Student: The target is dihydroneopterin aldolase from Maricaulis.

Target sequence: MSMIEIEVVGLQMDAALGIHSFELDSRQTILIDVKIQLSGMPQQDSIHETASYDDIADTVRRVIDARHYNLAETLCVTIAEALKALQHVHEVTVAVTKSPRTVACKSVVARVTL

Starting binder: DEVKLSKYEIKLIKNFVRAAKKYGGKWIITIYLESPEVLEKFKELAREEAKKHGVNVSVEEKEDNTLRVTISN

Co-folded model of the target and the binder:
């Protein structure tokens, strides 16, 4: 079977994330990595039904902008669920990388495969 | 005698290049192509589109007429 795998590495977004914000508009810069395996797509007849690359980036932005997330894990799963719902998606892996504000480590990564 | 990319393949790489330009990041497609001749045409178009939009491209051939194209801005 023919397969297309699409990866986006280092998509930079600002997100309302974390529990230590005293203001609702405090945002963090995060990095998003996405890997999507599409299936059932080798034929030209369904070209207009295929998720576009704009759909990937727009979906990620829409999920991020939809609400405040307390945990990176929740944001990560929510992005993955939205991307999994796109047409012809067989498998999706999402990673969210952030810098922690209150602990001594360089970055935190939440990763999920659906 | 004439080998041509499908409309899907053309749209795929053009939109891929535009997304990399618009959103940044590193965009990677791994795609199975139907023949070595189609594979070469896909590589040519990817390089042309990347140059046209001023983005970087690298192309790695994999087994079974599979191509990995990486585009970054």

All structures and binding outcomes here are predictions from modeled complexes, not measurements.

What does Y8F, in the binder's first helix, do?

Tutor: It comes out about level with the start, which remains our template. Phe8 still rests against target Ile4 and trades Met41 for Tyr53, so the hydroxyl seems dispensable.

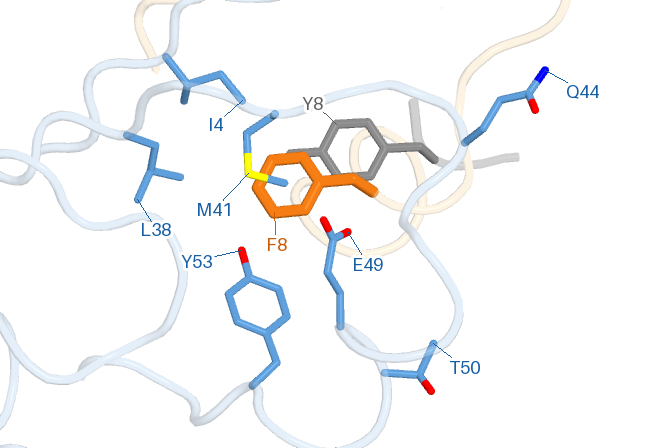
Y8F, with the old side chain gray, the new one orange, and target residues including Ile4, Met41 and Tyr53 blue. These views use one predicted model apiece and draw its polar contacts as dashes; the discussion ignores those that don't recur across predictions.

Student: What about Y23W in that helix, with K26D in the first strand?

Tutor: This variant comes out far ahead in the prediction and becomes the template. Tyr23 hydrogen-bonds to target Asp54 and Asp58. Trp23 keeps the Asp54 bond and spreads across Met13, Ala57, Asp58 and Arg61. Binder position 26 pairs with target Val9 through the backbone either way. The broader ring plausibly buries more surface, though neither mutation is tested alone.

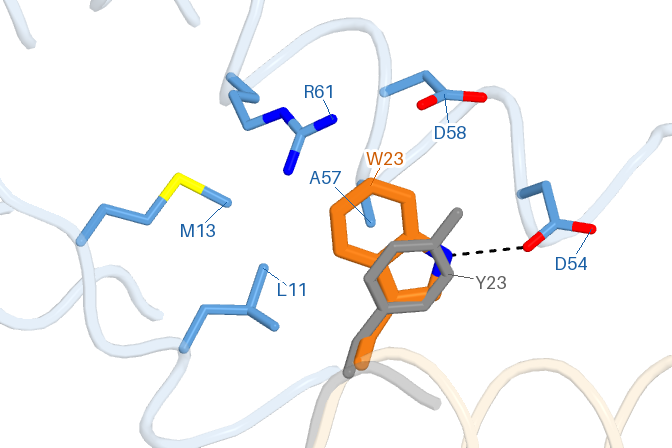
Y23W beside target Met13, Asp54, Ala57, Asp58 and Arg61.

Student: And G25A, in the loop between helix and strand?

Tutor: The prediction puts it far ahead, so Ala25 joins the template. Glycine only grazes target Val9 and Gly10, whereas alanine's methyl meets Leu11. It probably fills a small hydrophobic gap and may steady the loop. Binder Tyr8, Phe16 and Trp27 also gain nonpolar contacts, although Trp23 loses its hydrogen bond.

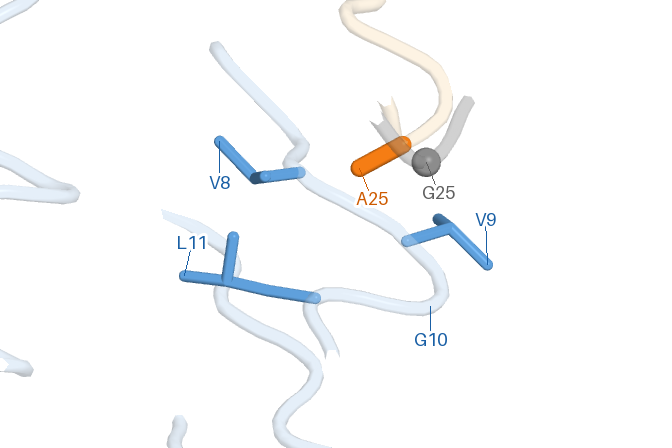
G25A near target Val9, Gly10 and Leu11.

Student: How does F16E, in the first helix, fare?

Tutor: It falls behind the template. Phe16 lies against target Ile6 and Tyr53. Glutamate still touches Tyr53 and bonds to its backbone, but gives up Ile6. That bond apparently cannot repay putting a charge in a hydrophobic patch.

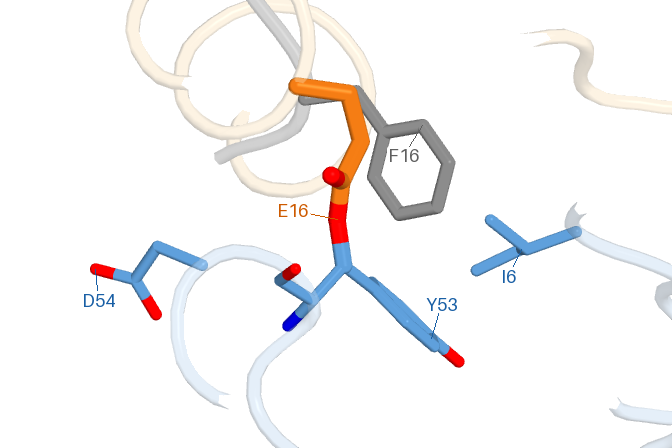
F16E with target Ile6, Tyr53 and Asp54.

Student: What happens with A25L in the loop?

Tutor: It lands far behind, and the template keeps Ala25. Alanine fits against target Leu11, but with leucine the binder cannot be placed reliably. Crowding is a reasonable guess, with no dependable contacts to confirm it.

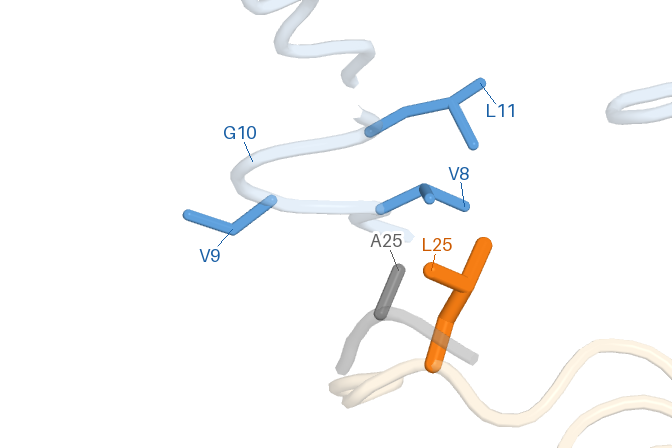
A25L near target Val8, Val9, Gly10 and Leu11.

Student: And W23Y together with A25G?

Tutor: That double reversal comes out far behind. Tyr23 touches target Ala57 and bonds to Asp58, but lacks tryptophan's reach to Leu11 and Met13. Gly25 also lets go of Leu11. Covering these nonpolar residues appears important, and the binder's remaining Asp26 does not compensate.

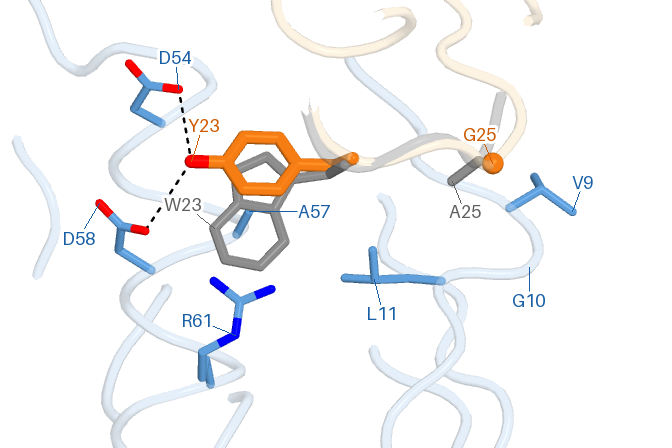
W23Y and A25G beside target Leu11, Ala57 and Asp58.

Student: What of F16R with I28E, in the first strand?

Tutor: The pair trails far behind in the prediction. In the template, Phe16 contacts target Ile6 and Tyr53, and Ile28 lies along target Glu7. The variant has no trustworthy bound arrangement. Arginine may suit the hydrophobic patch poorly, and glutamate may repel Glu7, but their effects cannot be separated.

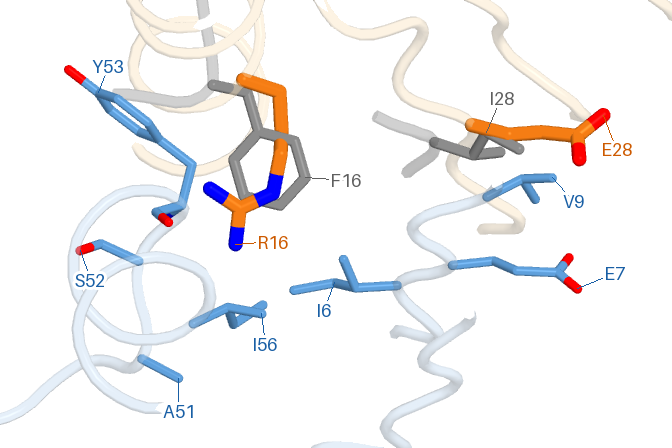
I28E and F16R with target Ile6, Glu7 and Tyr53.

Student: How about I29K and Y32F, both in that strand?

Tutor: They come out far behind. Ile29 only brushes the target, while Lys29 hydrogen-bonds to its Tyr53. Meanwhile, binder Tyr8, Leu12 and Phe16 each lose a hydrophobic contact, suggesting that lysine disturbs this cluster. Phe32 also lacks Tyr32's backbone bond to target Met3, so either mutation could contribute.

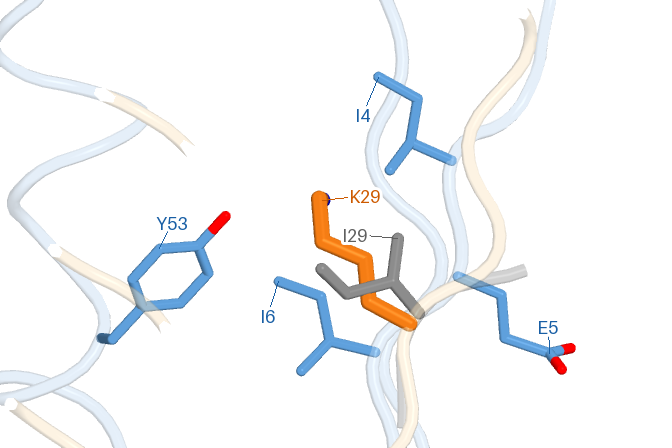
I29K near target Ile4, Glu5, Ile6 and Tyr53.

Student: And I29V with Y32P, at the same positions?

Tutor: This variant comes out ahead and is the new template. Val29, like isoleucine, hardly meets the target. Pro32 replaces the backbone bond to target Met3 with packing against Ser2 and Ile4. Proline cannot donate a backbone hydrogen bond, but at the end of a strand pairing its ring may compensate. Valine's share is unknown.

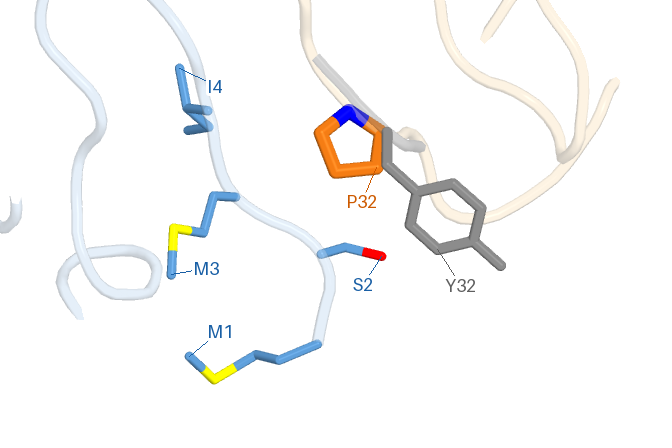
Y32P beside target Ser2, Met3 and Ile4.

Student: What do Y8K and F16Y do in the helix?

Tutor: They put the design behind. Tyr8 in this template touches target Ile4 and Pro42 and bonds to Tyr53. Lys8 instead engages Pro42 and Gln43. Tyr16 keeps phenylalanine's partners, while binder Arg68 loses its salt bridge to target Glu7. Losing the ring at position 8 may be the cost, though burying Tyr16's hydroxyl could also hurt.

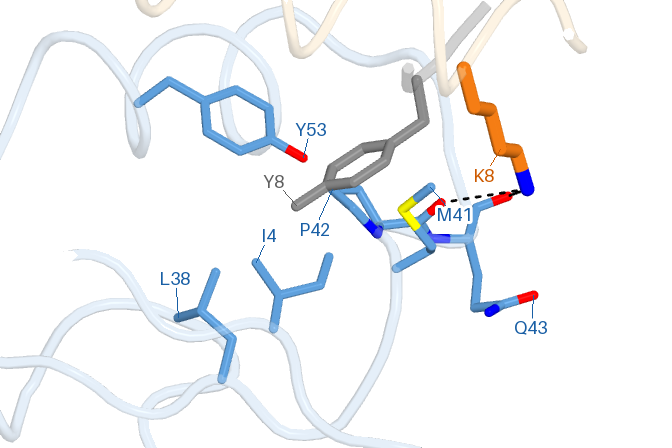
Y8K with target Ile4, Pro42, Gln43 and Tyr53.

Student: What about T30Y in the first strand and R68S in the third?

Tutor: The prediction is essentially unchanged, and the template stays. Tyr30 keeps the backbone bond to target Glu5 and adds packing there, while Ser68 gives up the salt bridge to target Glu7. Either both changes matter little or they cancel.

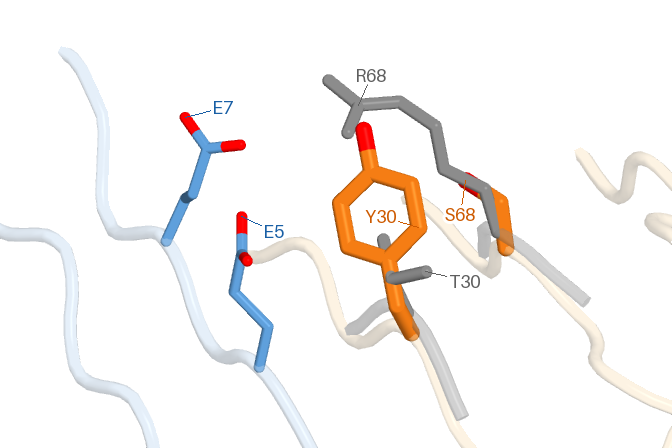
T30Y and R68S beside target Glu5 and Glu7.

Student: And A19Q, in the first helix?

Tutor: It comes out about even and is not kept. Both side chains merely skim the target near Asp54. Binder Leu12 and Asn15 gain hydrogen bonds to target Tyr53 and Asp54 respectively, without evident benefit.

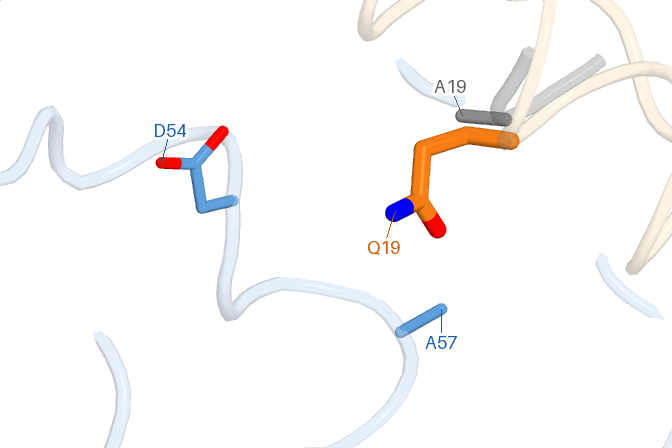
A19Q near target Asp54 and Ala57.

Student: How does N15D in the helix fare with A25M?

Tutor: Far behind the template. Asp15 still touches target Tyr53 and Met25 still touches target Leu11, but binder Trp23 loses target Met13 while regaining its Asp54 bond. As with leucine, bulk at position 25 may spoil the fit. The new charge near target Asp54 could also be unfavorable.

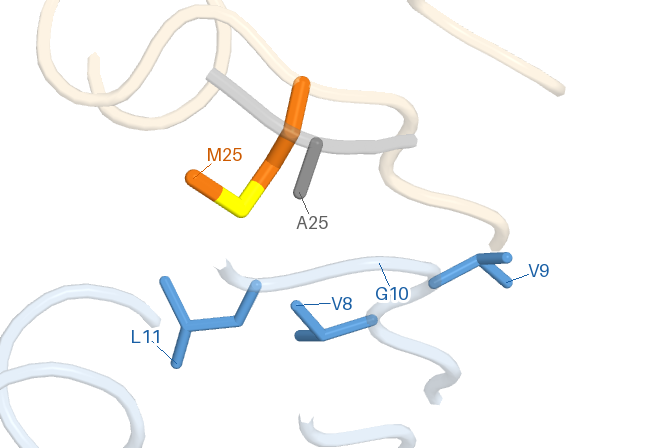
A25M near target Val8, Val9, Gly10 and Leu11.

Student: What if T30Y is combined with P32Y?

Tutor: That variant comes out far behind. Tyr30 again holds target Glu5, but Tyr32 scarcely reaches Ser2 and loses proline's contact with Ile4. The binder's Arg68 salt bridge also disappears. Since the earlier T30Y variant tolerates losing that bridge, P32Y is the likelier cause.

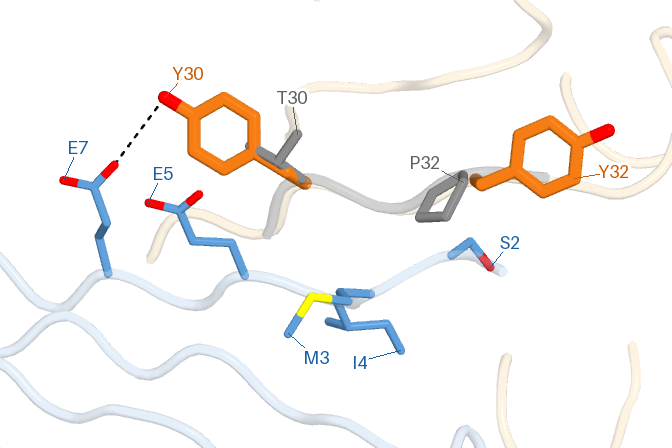
T30Y and P32Y with target Ser2, Ile4 and Glu5.

Student: And K11L in the helix with W27F in the strand?

Tutor: The prediction places them behind. Leu11 reaches target Ile47, whereas lysine has no lasting partner. Phe27 keeps target Val8 but touches Tyr53 instead of Ala57. Tryptophan may better span the space between the target's strand and helix, though no variant isolates this.

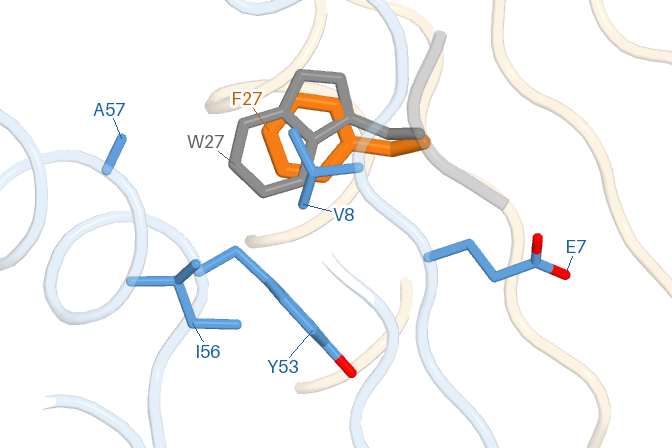
W27F beside target Val8, Tyr53 and Ala57.

Student: What about Y8F with K11A?

Tutor: They finish level with the template, which stands. Phe8 retains target Ile4 and Pro42 and leans on Tyr53 without the hydrogen bond, while Ala11 touches target Thr50. Again, the ring seems to matter more than its hydroxyl.

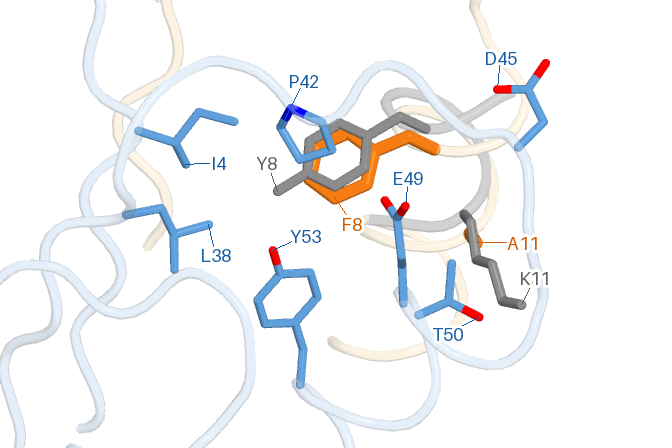
Y8F and K11A with target Ile4, Pro42, Thr50 and Tyr53.

Student: And K11N with P32D?

Tutor: The prediction is roughly a tie, so neither is adopted. Asn11 only grazes target Ile47. Asp32 trades proline's packing for hydrogen bonds to the backbone of target Met3, suggesting there is more than one way to secure this end of the strand.

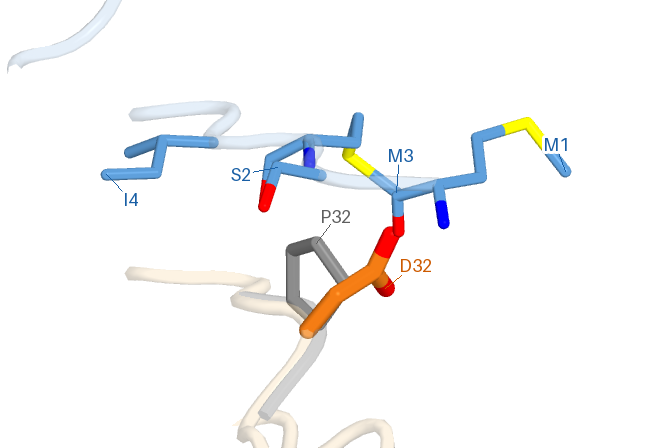
P32D beside target Ser2, Met3 and Ile4.

Student: Which design is best overall?

Tutor: The template carrying Y23W, G25A, K26D, I29V and Y32P, which comes out far ahead of the start with a confidently predicted interface.

Its sequence: DEVKLSKYEIKLIKNFVRAAKKWGADWIVTIPLESPEVLEKFKELAREEAKKHGVNVSVEEKEDNTLRVTISN

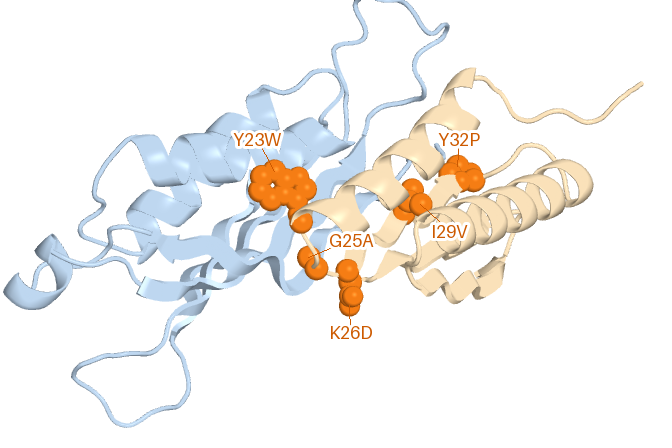
The final complex, with the target pale blue, the binder pale orange and side chains that differ from the start as orange spheres.

Student: So what does this target want from a binder?

Tutor: The predictions favor a strand whose positions 26, 28 and 30 pair through the backbone with target Val9, Glu7 and Glu5, backed by hydrophobic side chains. They favor aromatic rings at binder positions 8 and 16, around target Ile4, Ile6 and Tyr53. Tryptophan appears to suit position 23, over target Met13 and Ala57, and position 27, against target Val8. Position 25 does best with alanine beside target Leu11, and position 32 accepts proline or aspartate.

They argue against glycine or bulky residues at 25 and charge at 16. Less certainly, because the mutations come in pairs, they disfavor lysine at 8 or 29, glutamate at 28 and aromatic rings at 32. Extra hydrogen bonds seem a poor substitute for close nonpolar packing at the center of this interface.